Biochemist: A leucine on one of the target's helices sits amid a largely polar site. What are the two proteins?

Structural biologist: The target is a DUF7344 domain-containing protein from Halogeometricum, and the binder is a 78-residue helical miniprotein. The structures and every effect on binding are computed, not measured.

Biochemist: The target sequence is MAKIRPRLDLDDVCSALRSERRRRTVRLLANRSGATTRAELARTLAEEDPEGATSEAVELSLYHVHLPKLVDLNAVRHDADAGTVAITETGRRIHQYLDEADRTGCE

The starting binder is SPSPGMKVAKKYFPYFIKILNELGADDVDKVLDKAVNKVSKSKKTNEEDLIDELISYLSEGSGISASLIKKKFEELTN

Co-folded model of the target and the binder:
């Protein structure tokens, strides 16, 4: 690597965060100082879901689809056995990109 | 107390992830989110009917034929 640059590739961030649910997840976790449970995260997401998804349906897709994608970005830590989720420093940087991406039309 | 549709979705979710990826569906996460939400609200209670309903929603969202999805599902659960 010839130079130091942010670890966040905007194309990778935008591609992985095409899902409004994943964007909302990052925003919710960034507004916390510590971990939350997957169940509580799902409950909050379901309350805001425009299609009226149940918290159980949201938690299912979080577990199998959305949290794995966010872990692949190093945006969150997910302890599947404990059922806990926390944002990382990388995730906080992605949160800052989400504000910029919304204003510039990313996705 | 999950609904009958939610129980079916939870039981078979990993199978449908594998099927949609194998068949090359675009936006698998979005397709799965919508299909699970719809089937979780189904008033049906019979597991076979709920599986067929879930497959129909997956077909609608992916553009892949329901018969092909069902064929792959039966291959995985035989």

How do they meet?

Structural biologist: Binder M6, K10 and F13 on helix 1, and V36 on helix 2, gather around that leucine, target L60. Helix 2 also supplies polar contacts. Each candidate is compared with the parent, the best design so far.

Biochemist: Does K10L+L32V+D33I+N37Q disrupt association with the target?

Structural biologist: Yes, severely, by prediction, and no reliable pose remains. Binder D33 forms a salt bridge with target R21 and hydrogen bonds to S61 and H66, which isoleucine cannot do. That is a plausible cause, though the other replacements also alter interface positions.

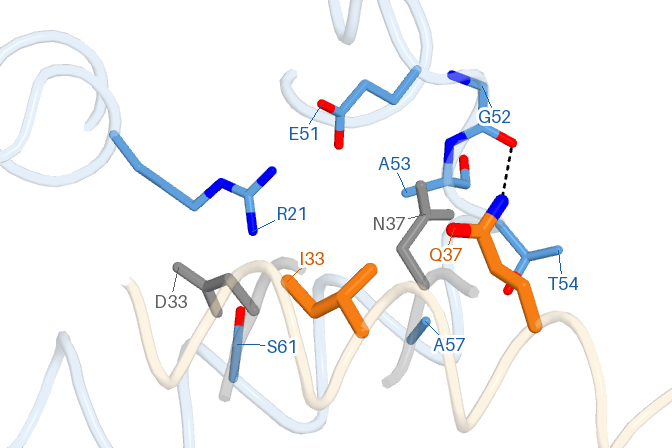
D33I and N37Q near target R21, E51 and S61, with old side chains gray, new ones orange and target residues blue. These views use one predicted model apiece and draw its polar contacts as dashes; only those that persist from model to model count as bonds in the text.

Biochemist: Could M6K+I17T cost the binder some grip?

Structural biologist: Yes, the predicted grip loosens greatly, leaving the placement uncertain. Binder M6 lies against target E56, A57 and L60, while I17 only grazes H64 and V65. Both replacements trade hydrophobic side chains for polar ones, which may suit these surfaces poorly.

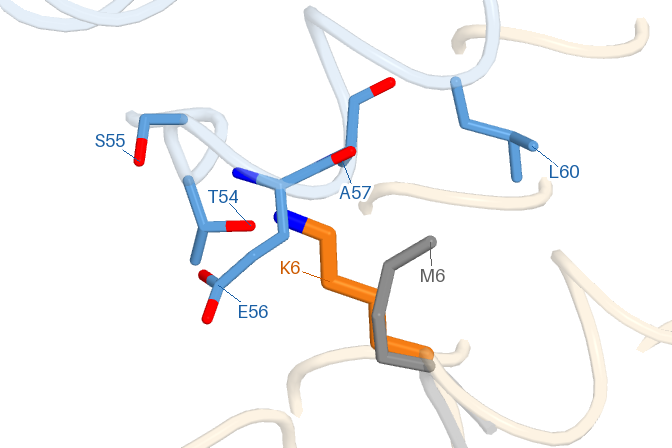
M6K, laid onto the parent's pose, near target E56, A57 and L60.

Biochemist: What does N37Y+K41N do to binding?

Structural biologist: Decline, a steep predicted one, with no dependable pose. Binder N37 and K41 hydrogen-bond to the target's loop backbone at E51 and G52. Bulky tyrosine and short asparagine may miss those partners.

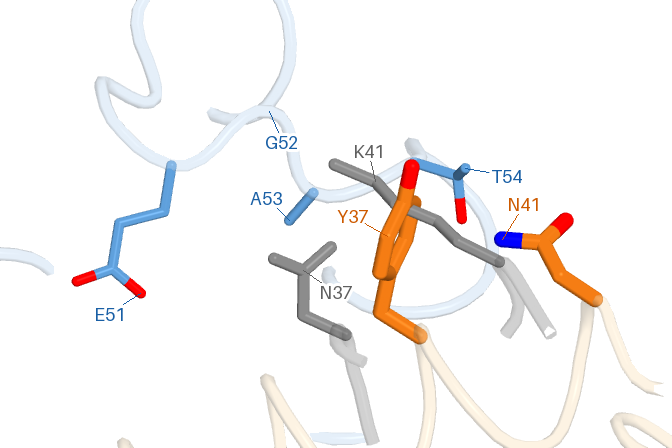
N37Y and K41N beside target E51, G52 and A53.

Biochemist: Does D33Y+S40T disrupt association?

Structural biologist: Yes, badly; the prediction finds no convincing arrangement. Binder S40 only brushes target T54 and A57, so I suspect D33Y, which puts a large neutral ring where a carboxylate meets R21.

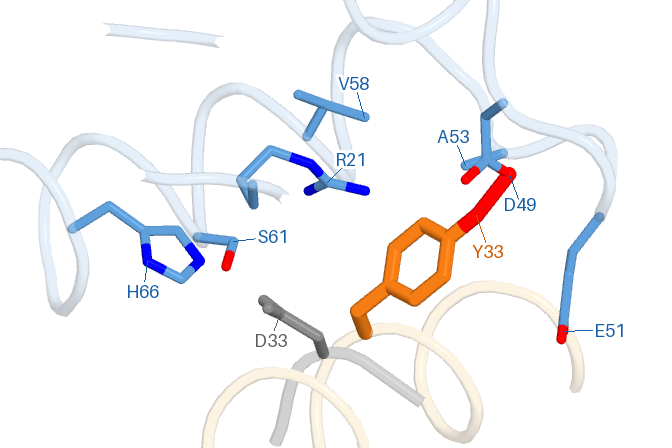
D33Y near target R21, S61 and H66.

Biochemist: Could A9V+I17K weaken the grip?

Structural biologist: No, the predicted grip tightens, and this becomes the parent. Binder V9 rests on target L60, which alanine hardly reaches. K17 turns a glancing contact into packing on target H64 and a hydrogen bond to its backbone, and binder P14 also meets H64. Either replacement could be responsible.

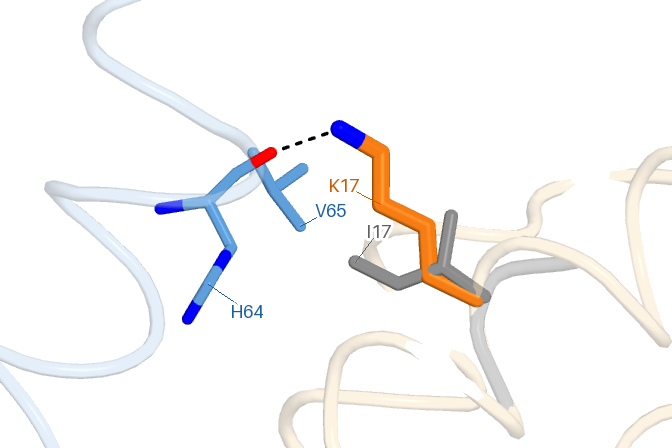
I17K beside target H64 and V65.

Biochemist: Your verdict on F13Q+V36A+N37M+K41H?

Structural biologist: Decline, predicted to be large, without a trustworthy pose. Binder F13 spans target L60, S61, H64 and V65, and V36 covers A57. Shedding that hydrophobic bulk while replacing both loop-binding residues offers several possible causes.

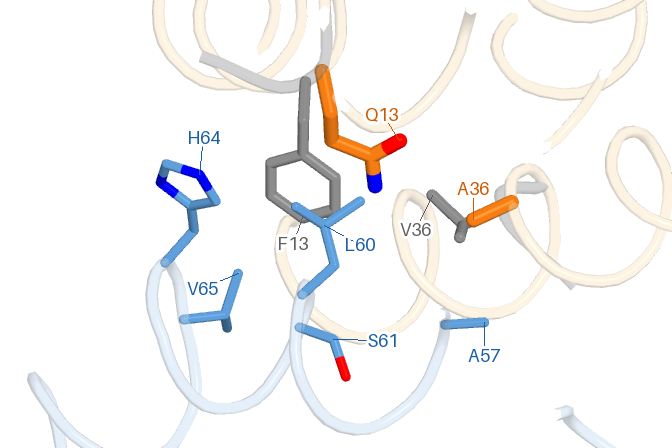
F13Q and V36A, laid onto the parent's pose, near target A57, L60 and V65.

Biochemist: Does V9A+L68E disrupt association?

Structural biologist: Yes, predicted association weakens. Binder residue 9 withdraws from target L60, although K10 and V36 gain contact with it, and binder D33 stops packing on target H66. Position 68, on helix 4, has no lasting target contact either way, so the cause is unclear.

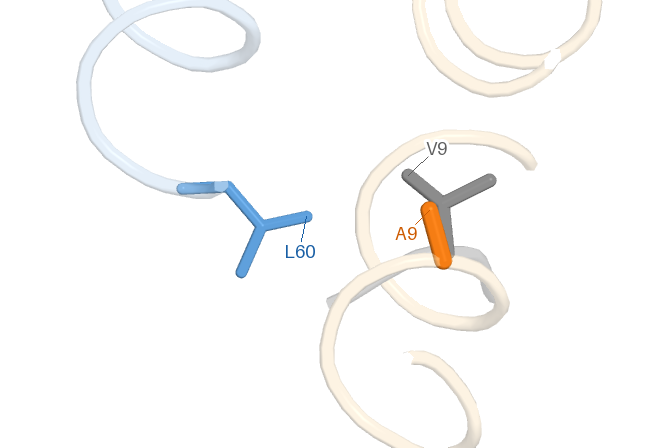
V9A beside target L60.

Biochemist: Could K17Y+D27N cost some grip?

Structural biologist: Yes, the computed grip loosens. Binder Y17 leans on target V65 but loses the hydrogen bond to H64, and neutralizing binder D27 removes a salt bridge to target R18. Either loss might matter.

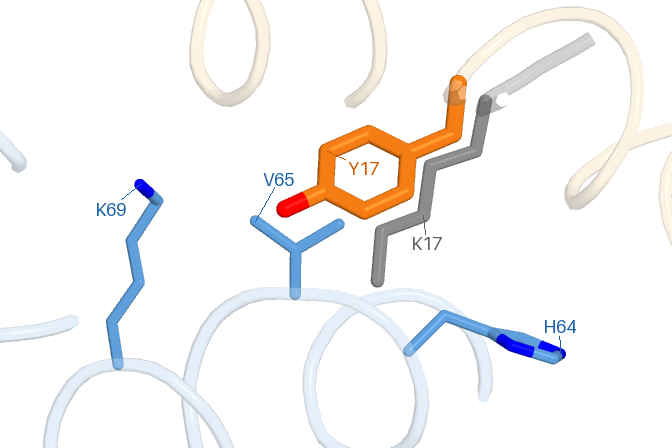
K17Y near target H64, V65 and K69.

Biochemist: A verdict on K17L+V39L?

Structural biologist: Decline, as predicted binding goes. Binder L17 also settles on target V65 and cannot bond to H64 through its side chain, while position 39 stays off the interface. Binder D29 gains a salt bridge to target K69, but D27 loses its own to R18. I infer that hydrophobic contact substitutes poorly for lysine's hydrogen bond.

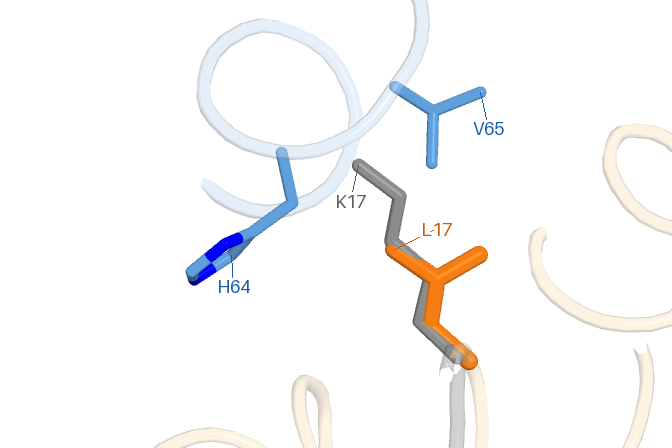
K17L beside target H64 and V65.

Biochemist: Does F13Q+K17F disrupt association?

Structural biologist: Yes, the model predicts severe disruption and no clear placement. The binder gives up both the ring on target L60 and V65 and the amine that bonds to H64. An aromatic at 17 apparently cannot compensate.

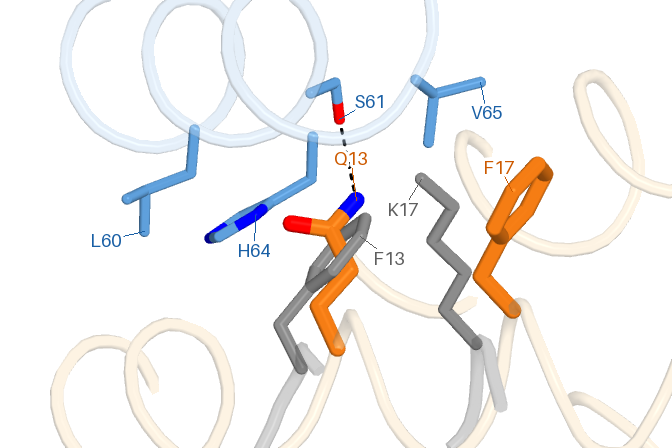
F13Q and K17F near target L60, H64 and V65.

Biochemist: Could V9E+N37R loosen the grip?

Structural biologist: Yes, drastically in the prediction, with no reliable pose. V9E introduces charge beside hydrophobic target L60. Arginine at binder position 37 might seem to suit acidic E51, but asparagine's bond is to the backbone, and the longer side chain may not fit.

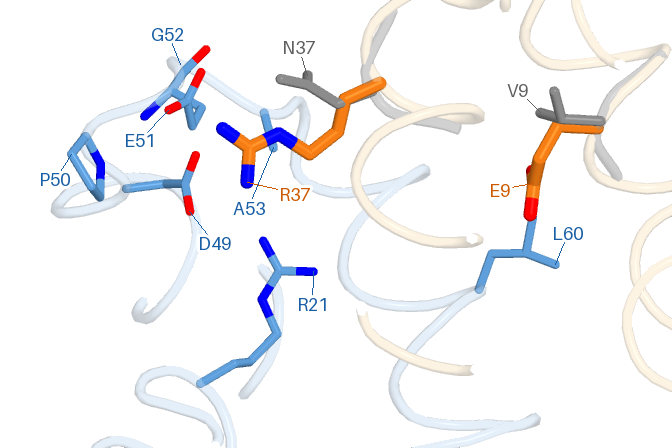
N37R and V9E, laid onto the parent's pose, near target E51, A53 and L60.

Biochemist: And M6Q+F13L+K17N+V36I?

Structural biologist: Decline is the prediction, though a pose survives. Binder L13 keeps only target H64 of phenylalanine's partners, Q6 loses A57, N17 scarcely reaches H64, and N37 loses its bond to E51. New contacts, including binder I36 with target S61, seem insufficient to offset this.

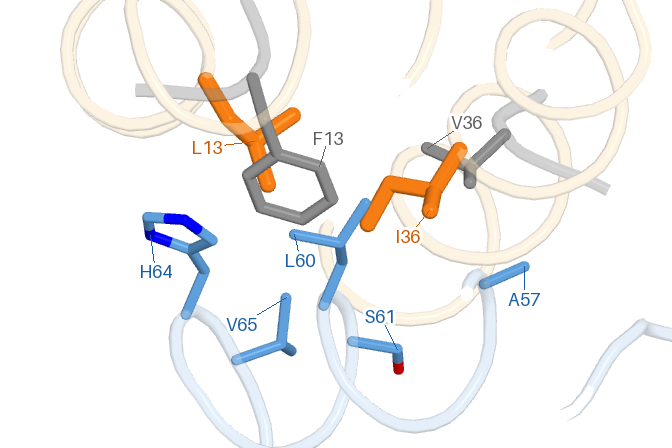
F13L and V36I near target A57, S61 and H64.

Biochemist: Does M6Y+F13Y disrupt association?

Structural biologist: Yes, predicted association falls sharply, leaving no credible pose. Both binder positions touch target L60. A rigid ring at 6 may crowd it, or the added hydroxyl at 13 may be buried without a partner.

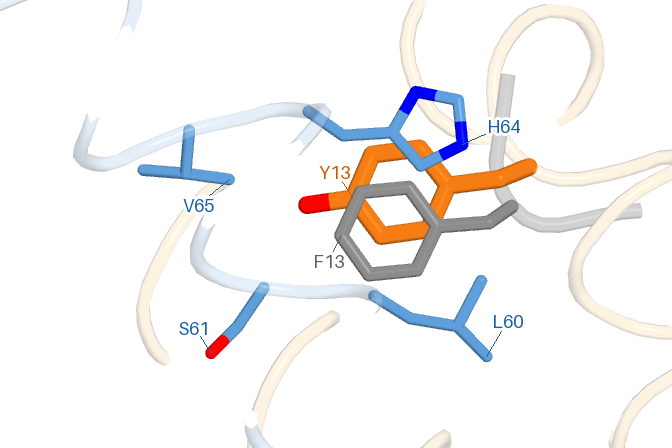
F13Y near target L60, S61, H64 and V65.

Biochemist: Could V31T+E48S cost some grip?

Structural biologist: No, the modelled grip tightens, making this the parent. Neither binder position, on helices 2 and 3, contacts the target steadily. Binder D29 gains target K69 as D27 loses R18, but that exchange also occurs in weaker candidates, so the contacts do not explain the gain.

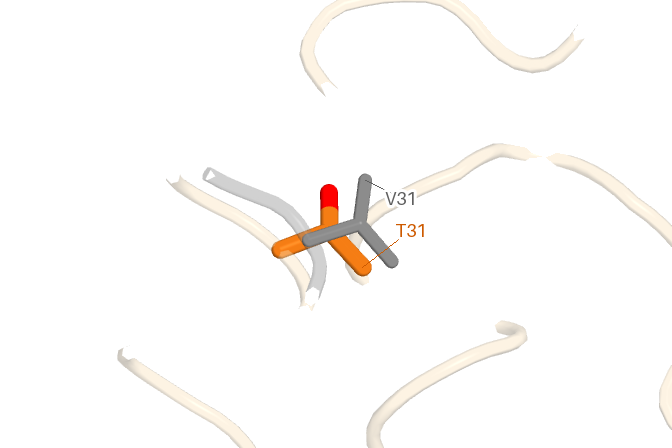
V31T, with no target residue close enough to be drawn.

Biochemist: What verdict fits M6A+F13Y+L32M+D33S?

Structural biologist: Decline, a heavy predicted one, with the placement unresolved. On the binder, alanine shortens residue 6's reach toward target L60, tyrosine again alters position 13, and serine removes the charge facing target R21. L32 only skims target V65. The effects cannot be separated.

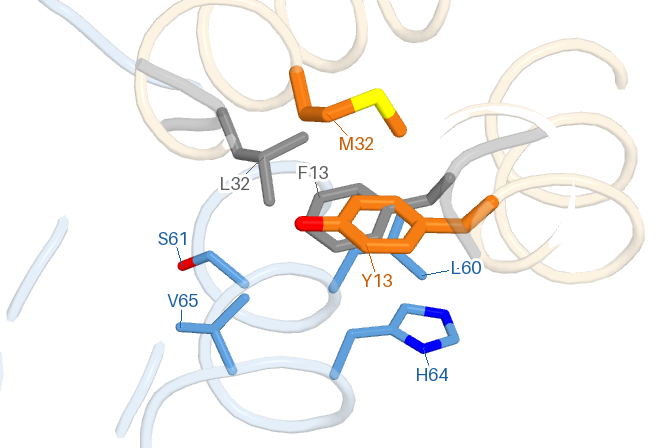
F13Y and L32M near target L60, H64 and V65.

Biochemist: Does V9A+G24E+K30N+L68E disrupt association?

Structural biologist: No, association is predicted to strengthen, and these replacements are kept. Binder A9 retreats from target L60, while V36 gains contact with it and D33 packs against target R21. Positions 24, 30 and 68 make no steady target contact. V9A+L68E fares worse on the earlier parent, so context seems to matter, for reasons the contacts leave unclear.

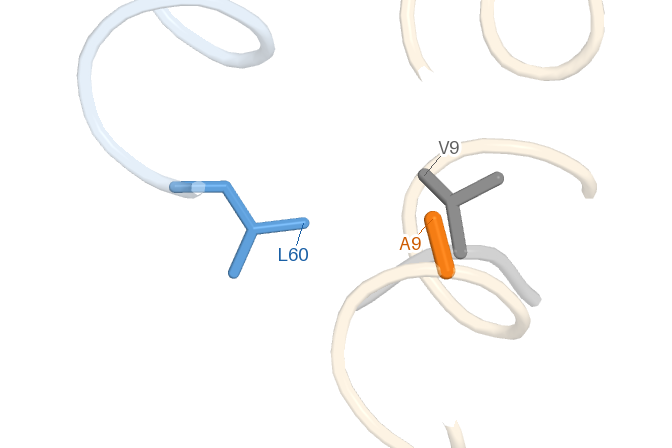
V9A next to target L60.

Biochemist: Which design is best overall?

Structural biologist: That last candidate, with a confidently modelled interface and predicted binding far better than the start. It carries I17K+G24E+K30N+V31T+E48S+L68E, and its sequence is SPSPGMKVAKKYFPYFKKILNELEADDVDNTLDKAVNKVSKSKKTNESDLIDELISYLSEGSGISASEIKKKFEELTN

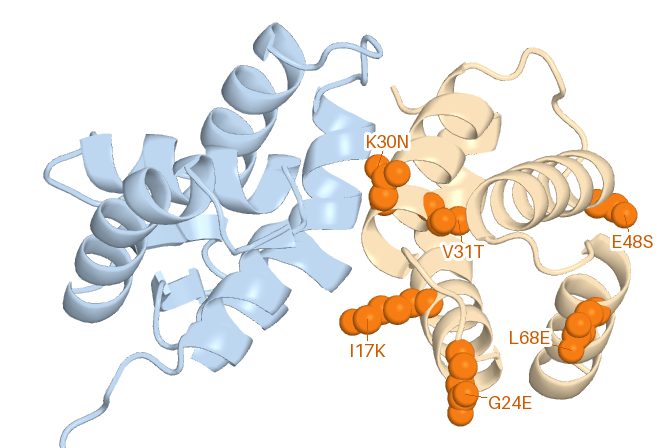
The final complex, target pale blue and binder pale orange, with side chains that differ from the start as orange spheres.

Biochemist: So what does this target want from a binder?

Structural biologist: The predictions favor hydrophobic cover over target A57, L60 and V65, supplied by binder M6, F13 and V36, with phenylalanine central. Position 9 accommodates alanine or valine. At 17 they favor lysine, whose long arm bonds to the backbone of target H64.

On helix 2, they favor acidic D29 facing target R22 and K69, and D33 engaging R21, S61 and H66. Binder N37 and K41 donate hydrogen bonds to the target's E51–G52 backbone, and K34 pairs with E51's charge.

They disfavor removing the charge at 33, replacing F13 even with tyrosine, swapping out M6 or N37, and putting hydrophobic residues at 17. Since every candidate combines replacements, each single-position preference remains an inference.